# Tuning a minibinder against an archaeal DUF192 protein

The target is a DUF192 domain-containing protein from Archaea, and the sequence here may be just one domain of it. The binding site is a short helix with exposed hydrophobic side chains, flanked by loops that offer more nonpolar surface and some hydrogen-bonding groups.

Target sequence: MPHILKYNGMAIAENIEFARTVVSQTLGLMFRRHIPPGYAMVFVLRKPSSVNVHMLFMRFPIDVIFLNNEKKIAGLSRLNPWTGHKAMKNIKYVIETHAGSIERYDLSIGGQMEFEDI

Starting binder, 64 residues with three helices: FKNLTPEEREELLKELAFAFKGPMFAALKQINDTEGTRKEIEELPPEFGEVFMPLLEEYIKEQQ

Folding the sequences together gives this model.
């Protein structure tokens, strides 16, 4: 059973890949040609940390959702390949998903994300 | 790695190392498991191992 990423009762991703290891968090979505429908990569940090998202070796734009320890949205950004970057503090989860998701699901700062953290 | 010349291969490895270092060091700081990371790297294709392993060793040296 795949995990589901929900926002306001809406399933925004049903094809979730968790990045928990050093190699997986280093690579992220680098070198991928595309991501499948309903896909999100969820970076799970051990504790709230300063994070810096770069778009080196990325082939397509993405939407990035930064969550605090309560899984509330602390930041939202659309990042383009190579030139995109964003840094934030006190972040527990980073979600990388299809560009356009922020508008499609009306994501907003302070909103509550729901998913099972494994 | 395609059939690159030695010079093209060396340049690509340098570019990957520059791109990987920041994210890798950040992940190492919060995961804090250098031996588990070493095992993970040893399971990668050799081309990625050539990039990741020197970076891991650099991180370990900086912790001393």
């Amino acid at each position: 059973m795949p995990h589901i990423l929900k926002y306001n009762g809406m399933a925004i991703a049903e094809n979730i890949e968790f990045a928990r290891t050093v190699v997986s968090q280093t690579l992220g979505l680098m070198f991928r040609r595309h991501i499948p429908p309903g896909y999100a990569m969820v970076f799970v940090l051990r504790k709230p940390s300063s994070v810096n998202v770069h778009m080196l070796f990325m082939r397509f734009p993405i939407d990035v959702i930064f969550l605090n320890n309560e899984k509330k949205i602390a930041g939202l950004s659309r990042l383009n390949p190579w030139t995109g970057h964003k840094a934030m503090k006190n972040i527990k989860y980073v979600i990388e998903t299809h560009a356009g998701s922020i508008e499609r699901y009306d994501l907003s700062i302070g909103g509550q994300m729901e998913f099972e953290d494994i | 790695f395609k059939n690159l010349t030695p010079e093209e291969r060396e340049e690509l490895l340098k570019e990957l190392a520059f791109a990987f270092k920041g994210p890798m060091f950040a992940a190492l700081k919060q995961i804090n498991d250098t031996e588990g990371t070493r095992k993970e790297i040893e399971e990668l294709p050799p081309e990625f191992g050539e990039v990741f392993m020197p970076l891991l060793e650099e991180y370990i040296k900086e912790q001393q």

All the structures and every shift in binding below come from computation, with nothing measured at the bench.

In the starting model, binder helix 1 runs from target F31, L56 and F57, across T26, to V22, Q25 and R46. Binder helix 2 meets target T21 to V23, and helix 3 lies against target V23, T26, L27 and F31. Mutations are always in the binder, and each design is built on and compared with the best one so far, the parent.

## Around target V22 and V23

The first design is I31Y, at an isoleucine that rests against target T21 and V22. Set against the parent for predicted binding, the advantage goes to the parent. The tyrosine reaches target R20 and hydrogen-bonds to Q25 and the backbones of R20 and V44. Next door, binder Q30 gains a hydrogen bond to target S49 but lets go of Q25 and L45. The new polar contacts probably don't repay the lost packing and the disturbed neighbor.

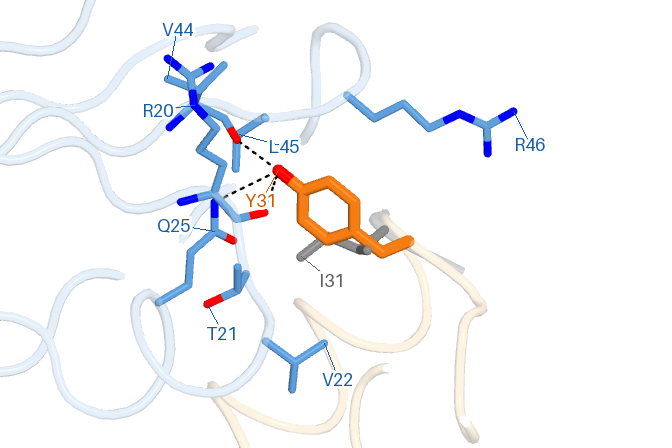
I31Y near target R20, T21, V22 and Q25, with the old side chain in gray, the new one in orange and target residues in blue. These views use one predicted model apiece and draw its polar contacts as dashes; a bond that most other predictions lack is treated as absent in the text.

A27R replaces an alanine that touches target V22. For this variant, we'd expect weaker binding than the parent's. The arginine keeps V22 and hydrogen-bonds to target Q25, and binder F20 and E40 pick up contacts too. However, binder L16 loses target F31, and binder A19 loses target L56 and F57. Fitting in the long side chain may shift helix 1 off that hydrophobic patch.

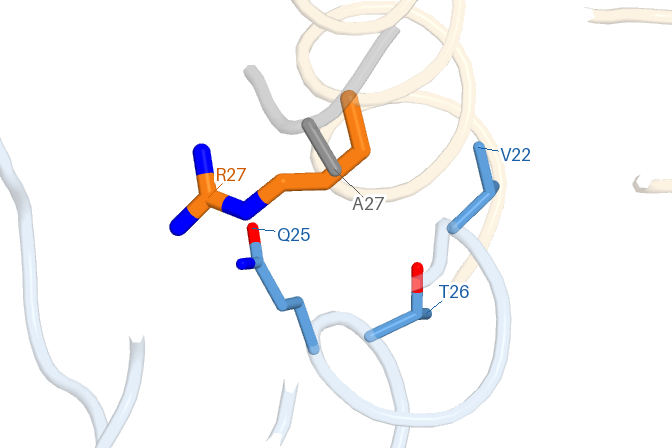
A27R beside target V22, Q25 and T26.

Next come L28F, L44I and F48Y together, where the original residues touch target V22, V23 and F31, respectively. Predicted binding worsens sharply. The model finds no reliable placement for the binder, so there are no new contacts to interpret. Extra bulk, altered branching or an added hydroxyl could each upset a close hydrophobic fit, but we can't tell which matters.

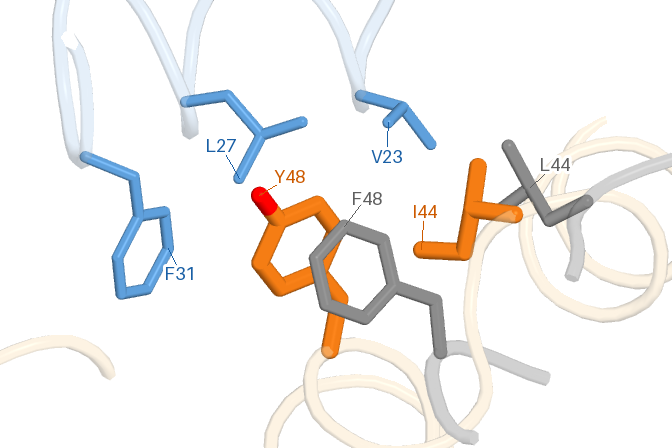
F48Y and L44I with target V23, L27 and F31.

P23D and E40L change a proline lying on target T26 and a glutamate that sits against target T21 and V23, hydrogen-bonding to T21 and the V23 backbone. In the computed comparison, the parent comes out ahead. The binder docks differently, with its D23 on target H54 and its L40 on target F57, R59 and W82. Leucine can't make the glutamate's hydrogen bonds, and aspartate puts charge at a packing position, so either could destabilize the original arrangement.

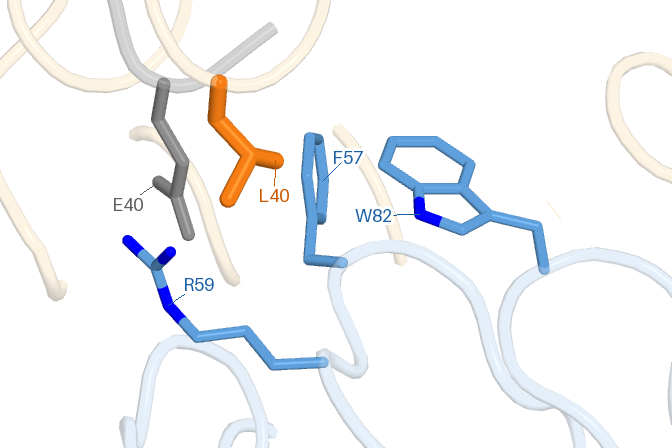
E40L near target F57, R59 and W82, with the old binder laid onto the new pose.

## Along helix 1, from target F57 to R46

E15A is paired with G49Q. Binder E15 only grazes target F57, and binder G49 has no consistent partner on the target. Here we'd expect stronger binding than the parent's, and both mutations carry forward. The contacts don't explain the gain, since the alanine still just brushes F57 and the glutamine makes no lasting contact. Better helix stability is plausible, as is less charge beside an aromatic ring, but neither mutation is tested alone.

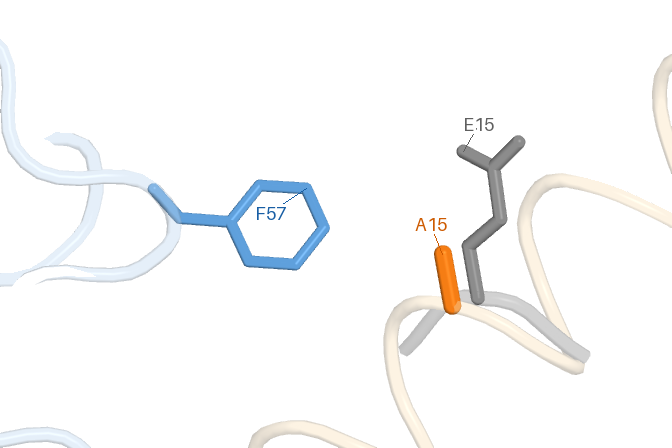
E15A next to target F57.

The next design combines P23A and Q30E. In the new parent, the proline contacts target T26 and H54, while the glutamine leans on target L45 and hydrogen-bonds to Q25 and the R46 backbone. Modelled binding gets much worse. The glutamate forms a salt bridge and backbone hydrogen bonds with target R46 but drops the Q25 bond. The alanine keeps only T26, and binder A19 loses target L56. An exposed salt bridge may be poor compensation for those losses, though either mutation could be responsible.

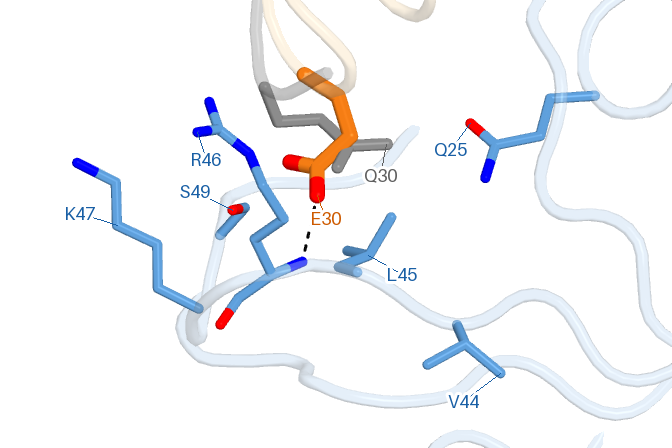
Q30E among target Q25, L45, R46 and S49.

## On and around the target helix

T37W, F48M and F52M go in together. Binder T37 touches target V22, binder F48 touches target F31, and binder F52 spans target V23, T26 and L27. Between this variant and the parent, the prediction heavily favors the parent. No dependable docking arrangement emerges. Tryptophan may crowd the space by V22, or removing both phenylalanine rings may loosen helix 3, and this design can't separate those effects.

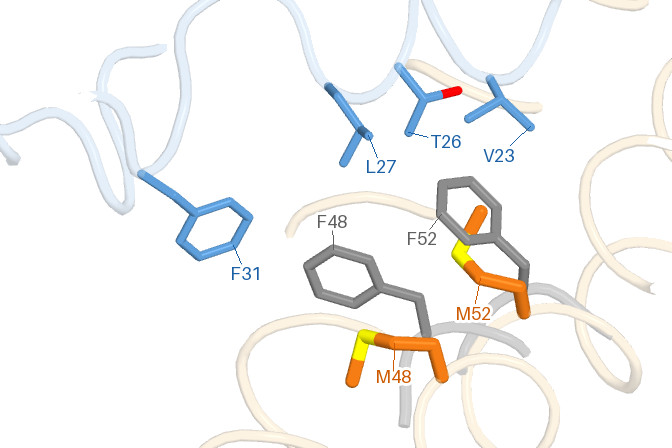
F52M and F48M by target V23, T26, L27 and F31, with the variant laid onto the earlier design's pose.

G36N changes a helix 2 glycine that has no regular contact with the target. We'd expect binding on par with the parent's, so the parent stays. The asparagine doesn't engage the target either, which probably explains the tolerance.

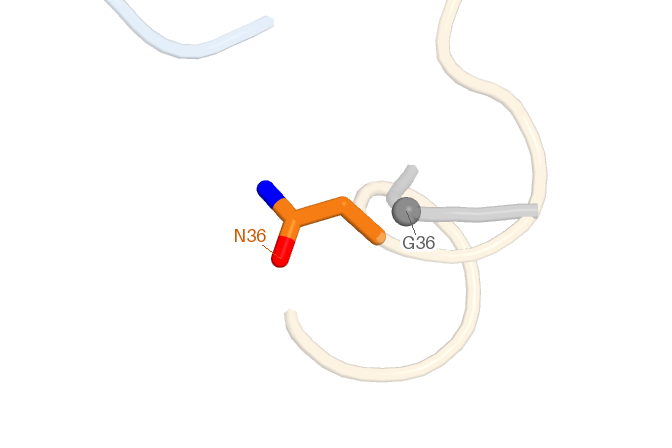
G36N, with no target residue close enough to draw.

M24D and E40R replace a methionine covering target V22 and T26 and the glutamate that hydrogen-bonds to target T21 and the V23 backbone. Computed binding falls steeply, and the binder can't be placed with confidence. Burying an aspartate against valine should be costly. Arginine, meanwhile, can't accept hydrogen bonds at the start of the target helix as glutamate can. Either could account for the result.

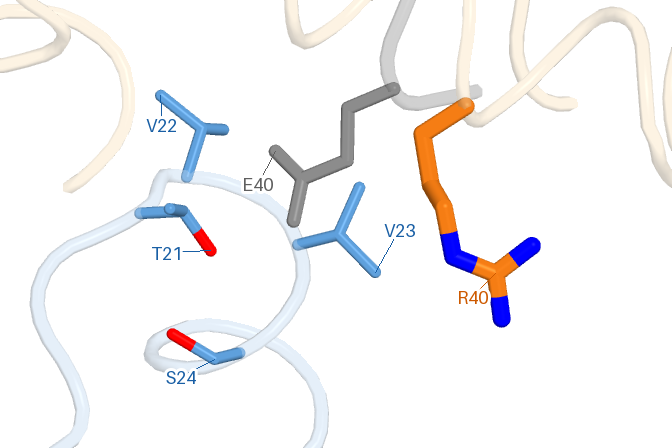
E40R by target T21, V22, V23 and S24, with the variant laid onto the earlier design's pose.

F20K is combined with I31Y. The phenylalanine nestles among target T26, L27, M30 and F31, while the isoleucine touches target T21 and V22 and, in this parent, hydrogen-bonds through its backbone to target R46. For this pair, we'd expect far weaker binding than the parent's. The model gives no trustworthy complex. I31Y alone is a milder setback on the starting binder, which suggests that putting lysine into the hydrophobic patch adds damage of its own.

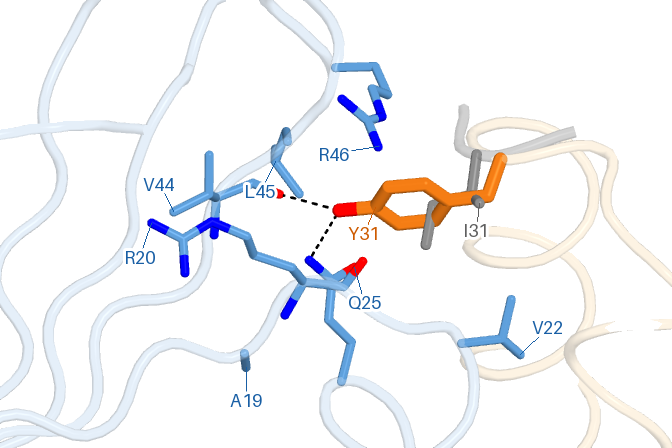
I31Y among target R20, V22, Q25 and R46.

R38K swaps out a helix 2 arginine that has no steady hold on the target. Predicted binding is about the same, and the mutation isn't kept. Lysine preserves the charge and also stays out of the interface, so there is probably little for the target to notice.

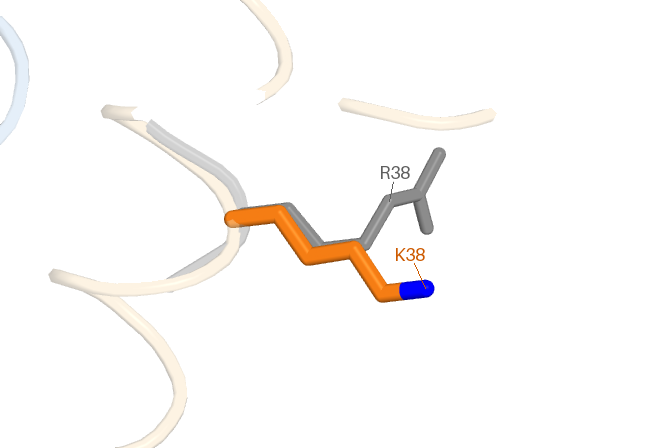
R38K, with no target residue within drawing distance.

## Helix 3, the outer surface and the F31/F57 patch

E10K, G36N and F52M make up the next design. Of the old residues, only F52 consistently meets the target, at V23, T26 and L27. Against the parent, the predicted advantage goes to the variant, which becomes the new parent with all three mutations. The methionine keeps T26 and L27 but not V23, and binder K10 and N36 find no target partner. Elsewhere, binder A15 settles onto target F57 and binder M24 leaves target V22. Since G36N alone is neutral, a flexible methionine or the changed surface charge seems a likelier cause, but neither is isolated.

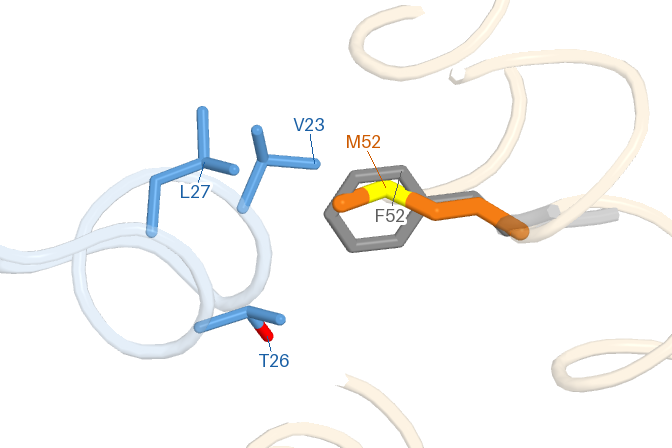
F52M against target V23, T26 and L27.

F48L alters a phenylalanine that now contacts both target L27 and F31. We'd expect this variant to bind more weakly than the parent. The leucine makes no lasting contact with the target, and binder M52 slides from target L27 to V23. Being hydrophobic apparently isn't enough here, as leucine lacks the ring's reach and flat face.

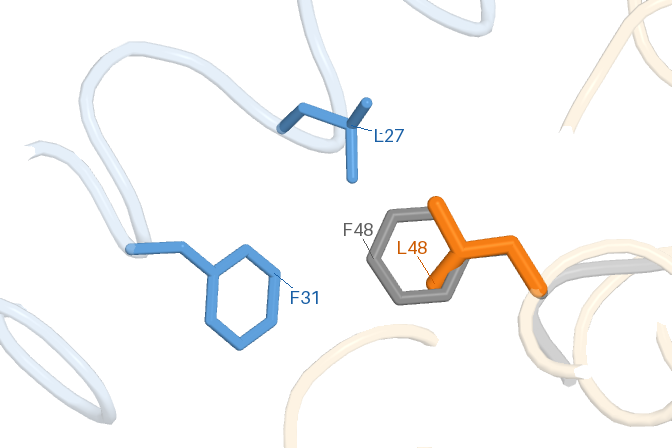
F48L with target L27 and F31.

E42K reverses the charge of a helix 2 glutamate with no stable target contact. Binding holds in the prediction, and the parent is retained. The lysine has no target partner either, so the sign of this charge seems to matter little.

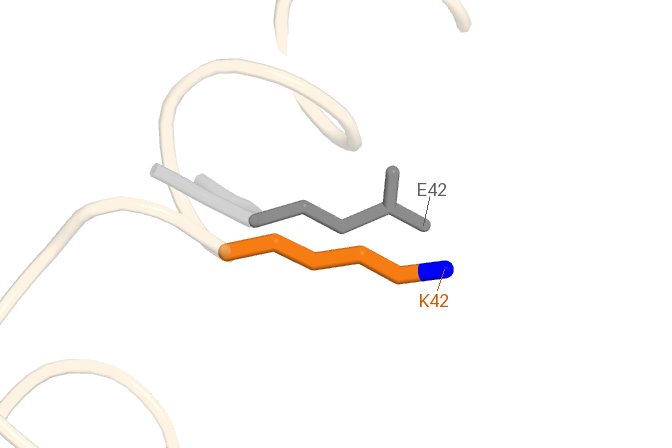
E42K, with no target residue near enough to show.

F1M changes the binder's first residue, which sits in a loop and has no persistent contact with the target. In predicted binding, the variant beats the parent, so F1M is carried forward. The methionine makes no persistent contact either, leaving the gain unexplained by the interface.

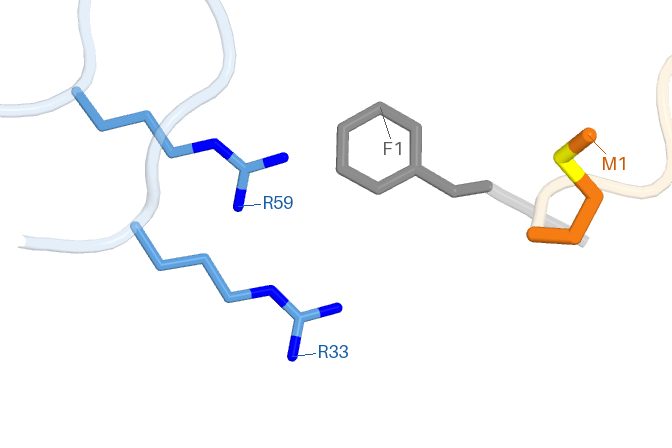
F1M with target R33 and R59.

A19K and F48W replace an alanine tucked against target L56 and F57 and the phenylalanine on target L27 and F31. We'd expect binding to be much weaker than the parent's. The lysine keeps only F57 and the tryptophan only F31. Binder L12 and A15 also come off target F57, and binder L16 off target F31, although binder F20, Q30 and E40 gain contacts. One or both larger side chains may be wedging this end of helix 1 away.

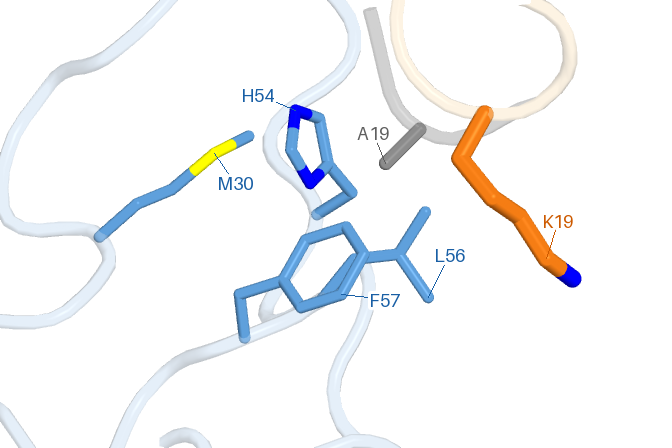
A19K near target M30, H54, L56 and F57.

## The interface as a whole

The best design carries F1M, E10K, E15A, G36N, G49Q and F52M. It is predicted to bind far better than the starting binder, with a confidently modelled interface.

Final sequence: MKNLTPEERKELLKALAFAFKGPMFAALKQINDTENTRKEIEELPPEFQEVMMPLLEEYIKEQQ

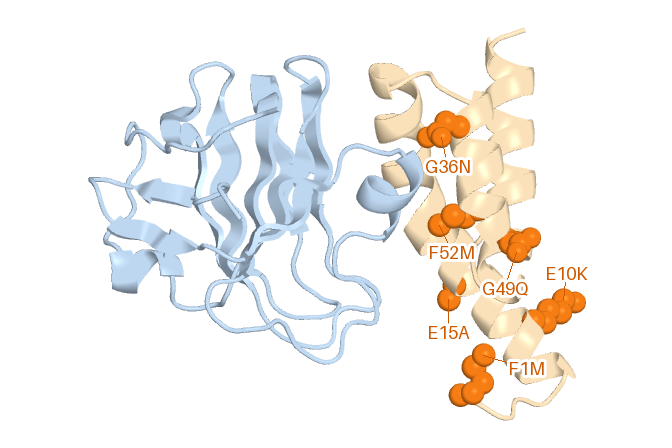
The final complex, with the target in pale blue, the binder in pale orange and side chains that differ from the start as orange spheres.

The predictions favor a closely fitted hydrophobic face. At its center, binder F20 sits on target T26, L27, M30 and F31, while binder L12, A15, L16, F18 and A19 cover target L56 and F57. On binder helix 3, position 48 does better with phenylalanine than leucine, and position 52 accommodates methionine. Around target V22, the models prefer a small alanine at binder position 27 and isoleucine at 31, with binder M24, L28, T37 and L44 completing the packing along the target helix.

The favored polar contacts lie at the rim, where binder Q30 hydrogen-bonds to target Q25 and the R46 backbone, and binder E40 to target T21. Those two binder positions, like 19, 20, 23 and 24, are only changed in combinations, so their individual requirements are less certain.

The predictions argue against adding charge or bulk within the packed face, even when that buys a hydrogen bond or salt bridge. They favor keeping that face largely intact and making changes at its edges and on the binder's outer surface.